The target was Segregation and condensation protein B: MILELDTTLLDIFGEISINQLVFLTLVLNDNQSNNQDVHKFLSRISENDIQELIDNDLISFTTSGDNKIYSPTEKLLSSTKQDKTWFDEFYEVFPVYVLRPDGTKGFLRSNINKCRKEYNRIVGKSRAMHEHLLQCLQYEIENKMITGKIGYMKTMWKWLTQHEWEVIEEQMSYESETPVNYGEYGTECR

The starting binder was a nanobody, numbered sequentially along its chain: QVQLQESGGGLVQPGGSLRLSCAASGRAFGKYGSSWFRQAPGKEREFVAVAFRSADLTFYADSVQGRFTVSRDDAKNTVYLQMNSLKPEDTAVYYCAIVSNSSDKPPELYWGQGTQVTVSA

This is the structural model for those sequences.
Amino acid sequence: MILELDTTLLDIFGEISINQLVFLTLVLNDNQSNNQDVHKFLSRISENDIQELIDNDLISFTTSGDNKIYSPTEKLLSSTKQDKTWFDEFYEVFPVYVLRPDGTKGFLRSNINKCRKEYNRIVGKSRAMHEHLLQCLQYEIENKMITGKIGYMKTMWKWLTQHEWEVIEEQMSYESETPVNYGEYGTECR
Amino acid sequence: QVQLQESGGGLVQPGGSLRLSCAASGRAFGKYGSSWFRQAPGKEREFVAVAFRSADLTFYADSVQGRFTVSRDDAKNTVYLQMNSLKPEDTAVYYCAIVSNSSDKPPELYWGQGTQVTVSA
């Protein structure tokens, strides 16, 4: 496991220790996993250190059997500086990996810095374009899961550079109830 | 993990109507919509309908177009399939399905238990 630490929390809350920073980071990252990584860290932090975090309203807990389940408070959450960019919203929707037809893992999110630059270039300042790319991505995932074709999904880099949303747009238009004037041209779509 | 339960199946005469429901356990907060499939005896499971959550788009198999309608009630965490003008060839077990995507495994398709629809005179 690789852990990213936000050291600005040391500045904000002043006198927390490095072990407390690690503990806060694990609690923040441990959304609905029942504190698996938090519990592994309990041998590295004293109960007094944890109690200080509770007393400062940074974490809370509930009890499940013999185990405490720790959660971040609103005070802690509001202190983390998270501006989700439009690329961050797109990135979170893109699958981390898929199983390819040969049974191997195909990791789809590589080249994140290049993908971020390319996404920003494509979208510019257009919220409508951002929302459209998200829509196309979500539609593709749903469709490919339903049809059993998720294993053929392109990497994020290829998806962006090859304009895959244009392929998805054609699929969405073909499957819609928007007939294209068969009578005017006298031929059906081939 | 999401569990799905269909209900509303039964015996109906040709030309009749049924409304199927699919209830999801827990909180179904997917970025993805739901779909309906059916399986007649001795046949492969076939697509019936999908309602995409990413767009206001629904698609129907040609055999049910104009007769079946999908809808959802987010407050009840439930999806519906309204089936009108039923025909004997609509006889099948009907399944709902939902896509789930998570950061540590590939996207998965979860299936309900199925509900029997029988159309006979």

All structures and effects on binding were computed, and none was tested by experiment.

## Step 1: S54->Y

Introduced into the binder's CDR2, S54->Y was predicted to be neutral for binding. Serine had hydrogen-bonded with target Q135, Y139 and E142, whereas tyrosine only rested against Q138. As the pose shifted, the backbone of binder K31 gained a hydrogen bond to target Q138, which may have helped offset the losses. The starting sequence remained the working design.

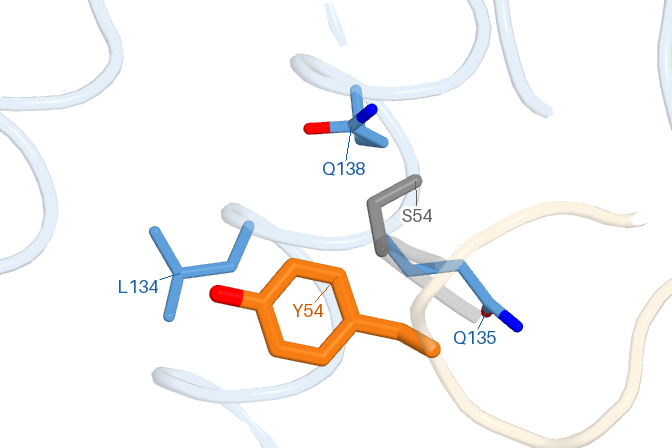
S54->Y with the old binder laid onto the new pose, showing the old side chain in gray, the new in orange, and target L134, Q135 and Q138 in blue. Dashes in these pictures mark polar contacts in a single prediction; a bond that most other predictions lack is treated as absent in the text.

## Step 2: L57->R

With L57->R in CDR2, the modeled interaction was about as strong as before. Leucine had lain against target M172, while arginine hydrogen-bonded to the backbones of M172 and Y174 in a shifted pose. Such bonds compete with water, perhaps explaining the lack of benefit. Leucine stayed.

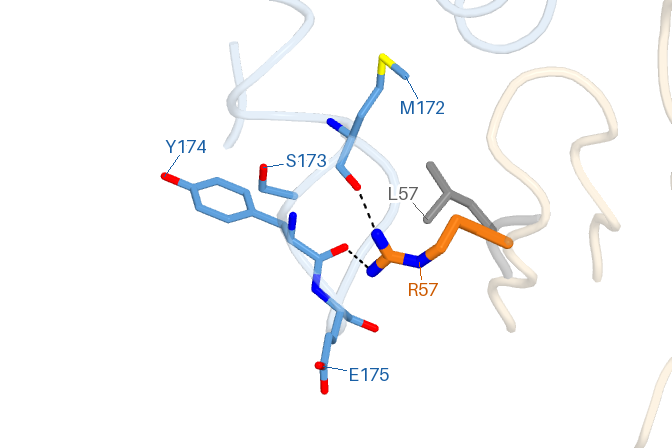
L57->R beside target M172, S173, Y174 and E175.

## Step 3: E108->P

After E108->P in CDR3, the binder showed a large loss in predicted affinity relative to the working design. Glutamate had only grazed target M145, yet the variant could not be placed confidently on the target. So faint a contact did not explain the loss, and the substitution was dropped.

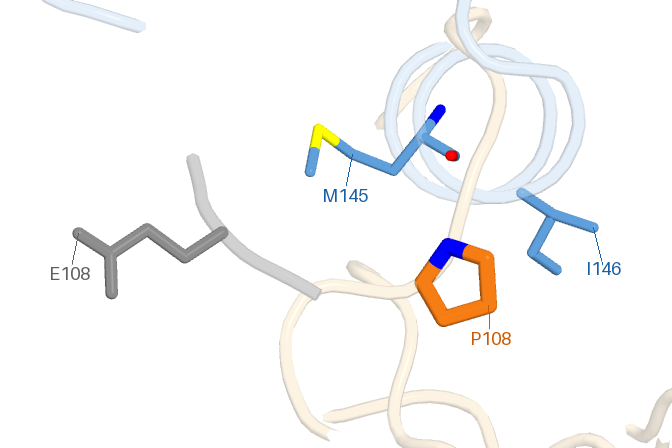
E108->P laid onto the earlier design's pose, near target M145 and I146.

## Step 4: Y32->F

In CDR1, Y32->F was a neutral change for computed binding. Tyrosine had packed against target I141 and E142, while phenylalanine merely brushed E142. The pose moved and brought binder F59 against target Y182, possibly in compensation. Tyrosine was retained.

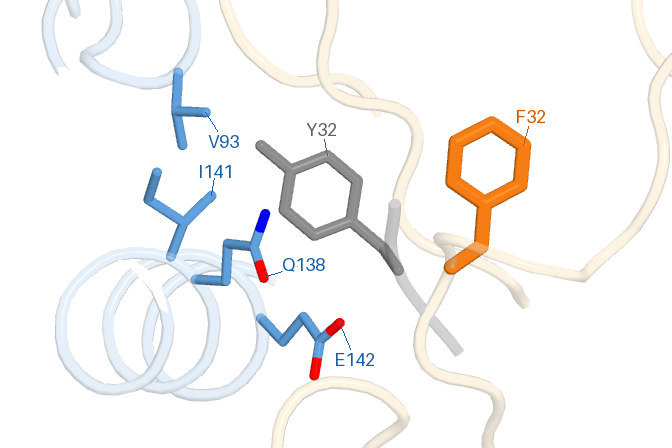
Y32->F with target V93, Q138, I141 and E142.

## Step 5: E108->V

Due to E108->V in CDR3, the predicted interaction was severely undermined. Glutamate's light touch on target M145 gave way to a model with no reliable pose. Since valine and proline both fared badly, glutamate may have mattered for its charge or for the loop's shape, though the contacts left this open. It stayed in place.

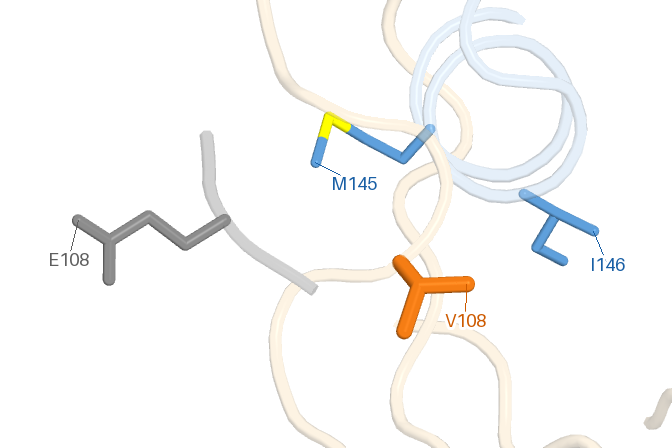
E108->V laid onto the earlier design's pose, beside target M145 and I146.

## Step 6: K31->R

After K31->R in CDR1, expected affinity was on a par with the working design. Lysine had leaned on target V93, whereas arginine scarcely reached E142. Elsewhere, binder F47 and F59 gained packing against target Y182, but there was no net advantage and lysine was kept.

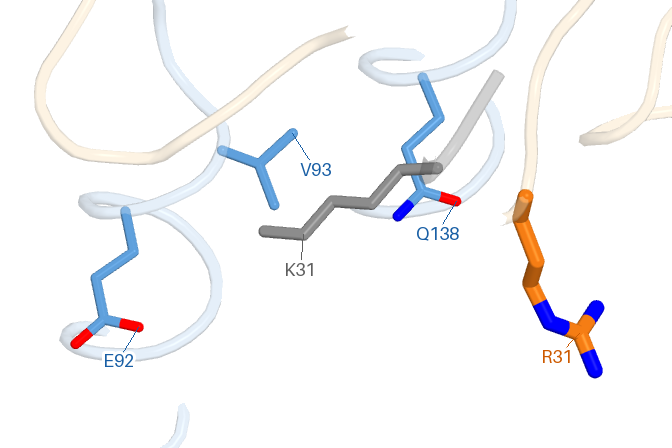
K31->R near target E92, V93 and Q138.

## Step 7: P107->F

Introduced into CDR3, P107->F was a major setback for predicted binding. Proline had sat against target P95 and M145, and the variant had no trustworthy pose from which to read new contacts. The aromatic ring may have been hard to accommodate. It was not carried forward.

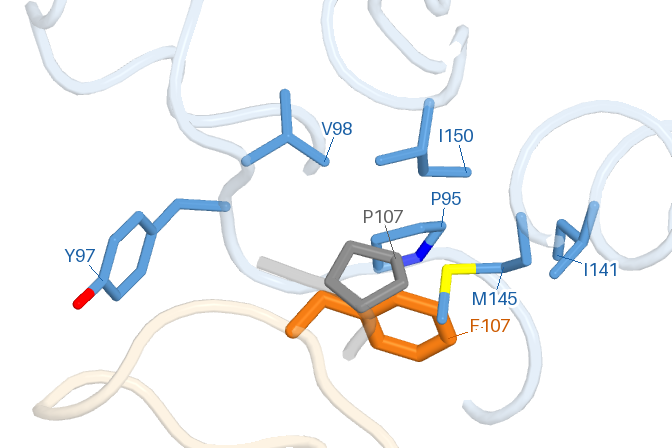
P107->F among target P95, Y97, M145 and I150.

## Step 8: L109->Y

Due to L109->Y in CDR3, the modeled interaction was reinforced. Leucine had hardly touched target M145, but tyrosine packed against it. Aromatic rings pair well with methionine's polarizable sulfur, a plausible source of the gain.

The pose also shifted. Binder S35 replaced G33 as a hydrogen-bond partner of target E142, and binder K31 bonded through its backbone to target Q138. This variant became the working design.

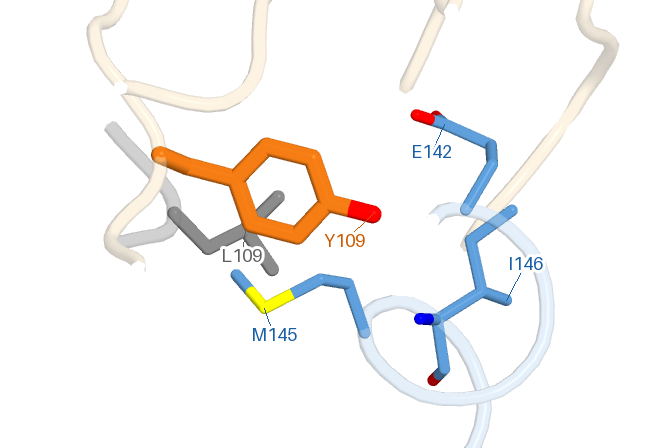
L109->Y beside target E142, M145 and I146.

## Step 9: F52->L

After F52->L in CDR2, the binder showed a gain in predicted affinity. Phenylalanine had contacted target Q138, Y139 and E142, and leucine kept the latter two. Binder Y32 regained its packing on target E142, and the G33 backbone bond to that residue returned in place of the S35 bond. The smaller side chain may have let CDR1 settle against the target helix. L52 joined Y109 in the working design.

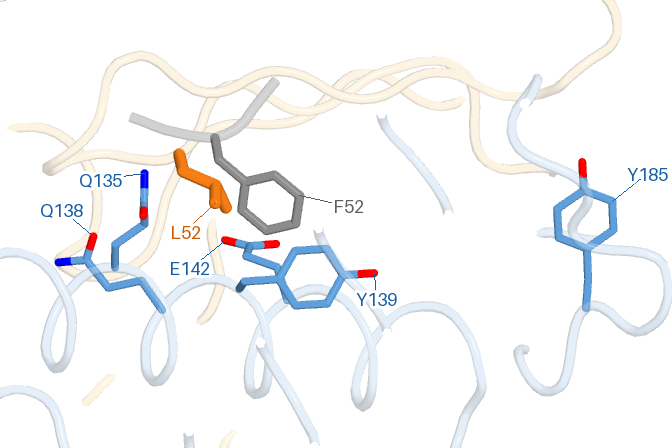
F52->L with target Q135, Q138, Y139 and E142.

## Step 10: Y109->L

Made in this background, the CDR3 reversion Y109->L was a large setback for computed binding. Tyrosine had packed against target M145 and, by now, hydrogen-bonded to the I146 backbone. Leucine touched both residues without that bond, and the shifted pose cost binder Y32, F47 and P106 packing contacts. The benefit of L52 evidently did not make the tyrosine dispensable, so Y109 stayed.

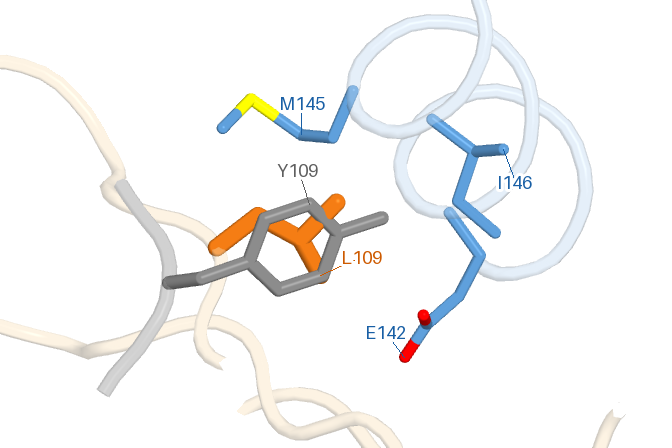
Y109->L near target E142, M145 and I146.

## Step 11: V50->A

Due to V50->A in CDR2, the predicted interaction was greatly weakened. Valine had rested on target E142, while alanine made no consistent target contact. The pose moved, and binder N101 lost its hydrogen bond to the backbone of target E92. Valine's extra bulk probably helped seat the binder on the helix, and it was retained.

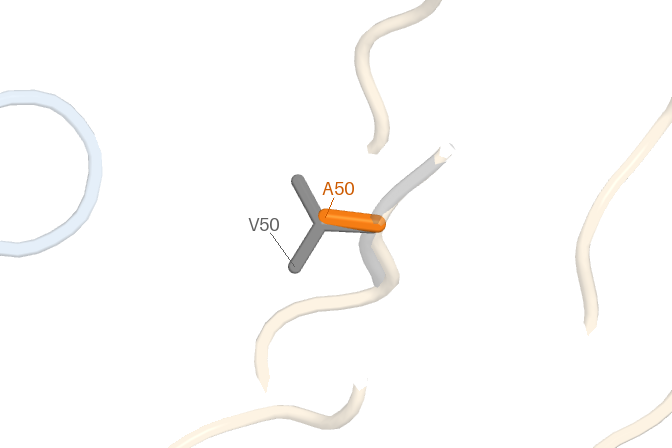
V50->A with the old binder laid onto the new pose and no target residue close enough to draw.

## Step 12: P107->F

After P107->F, now alongside L52 and Y109, the binder lost predicted affinity relative to the working design. Phenylalanine kept proline's contacts with target P95, M145 and I150 and exchanged V98 for I141. It also formed a backbone-to-backbone hydrogen bond with target Y97.

In the shifted pose, however, binder Y32 and G33 lost their hold on target E142, and binder P106 left target V98. The ring's bulk may have cost more elsewhere than it earned locally. The substitution was again set aside.

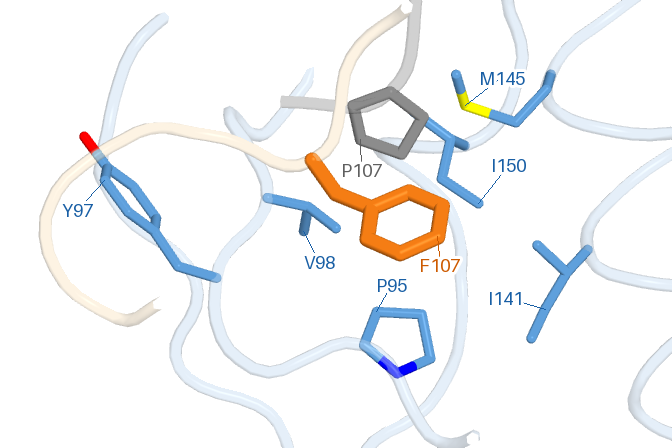
P107->F with target P95, Y97, V98, I141, M145 and I150.

## Step 13: P107->I

Introduced at the same CDR3 position, P107->I was an improvement for modeled binding. Isoleucine gave up target V98 but kept P95, M145 and I150, and it too paired its backbone with that of target Y97. Unlike proline, both replacements had a backbone NH available for hydrogen bonding.

Although the pose shifted and some contacts were lost, including the bond from binder Y109 to target I146, binder G33 kept its bond to target E142 and S35 added another. Binder K31 also gained packing on target E92 and V93. Isoleucine thus seemed to allow the backbone pairing at less cost than phenylalanine, and it entered the working design.

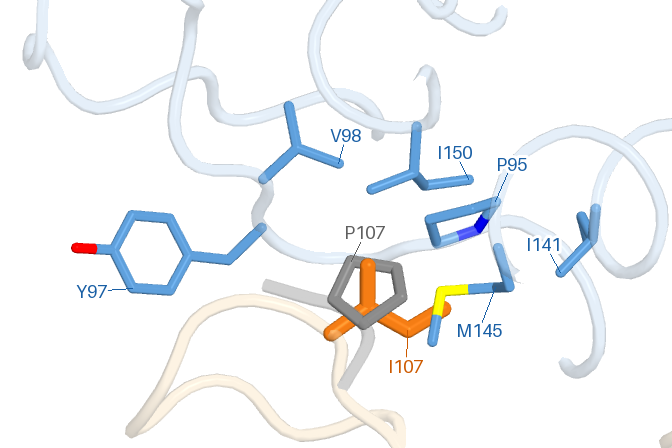
P107->I with the old binder laid onto the new pose, among target P95, Y97, M145 and I150.

## Step 14: S54->Y

With S54->Y in the updated CDR2, the computed strength of the interaction was essentially undisturbed. Serine had bonded to target Q138 through both backbone and side chain. Tyrosine kept the backbone bond and lay against target V93 and L134 in a shifted pose. This looked like an even trade of polar contact for packing, and serine stayed.

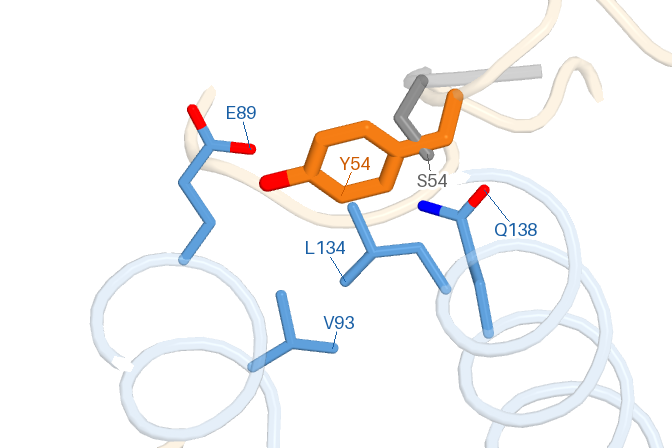
S54->Y with the old binder laid onto the new pose, near target E89, V93, L134 and Q138.

## Step 15: L52->W

After L52->W in CDR2, expected affinity fell below that of the working design. Leucine had packed against target Y139 and E142, whereas tryptophan met V93 and Q138. As the pose moved, binder K31 lost its contacts with that same pair, and binder Y32 left target I141. The large ring appeared to displace CDR1, consistent with leucine's earlier advantage over phenylalanine. Leucine was kept.

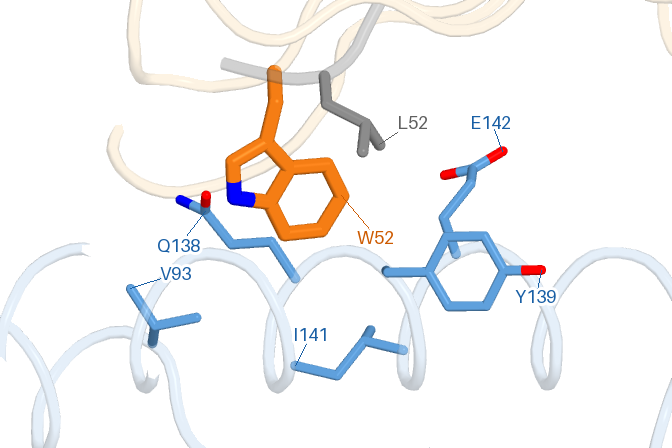
L52->W with target V93, Q138, Y139, I141 and E142.

## What the predictions favored

The best design combined F52->L, P107->I and L109->Y and was predicted to bind far better than the start, with a confidently modeled interface.

Its sequence was: QVQLQESGGGLVQPGGSLRLSCAASGRAFGKYGSSWFRQAPGKEREFVAVALRSADLTFYADSVQGRFTVSRDDAKNTVYLQMNSLKPEDTAVYYCAIVSNSSDKPIEYYWGQGTQVTVSA

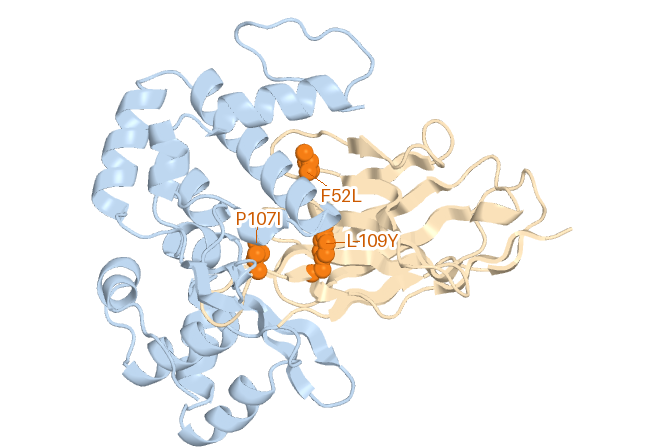
The final complex, with the target in pale blue, the binder in pale orange and the side chains that differ from the start as orange spheres.

Around target P95, M145 and I150, the predictions favored hydrophobic packing from CDR3. This meant a branched aliphatic isoleucine at binder position 107, its backbone paired with target Y97, and an aromatic tyrosine at binder position 109 against target M145. Binder N101 and P106 held the adjoining target loop and strand, though neither was varied.

Along the target helix bearing Q138, Y139 and E142, they favored medium-sized aliphatic side chains, valine at binder position 50 and leucine at 52, surrounded by hydrogen bonds from binder K31, G33, S35 and S54. Binder positions 31, 32, 54 and 57 tolerated the substitutions tried without benefiting.

The changes to avoid in the binder, by these predictions, were aromatic bulk at 52 or 107, trimming V50 to alanine, returning Y109 to leucine, and replacing E108 with proline or valine, despite its faint contact with the target.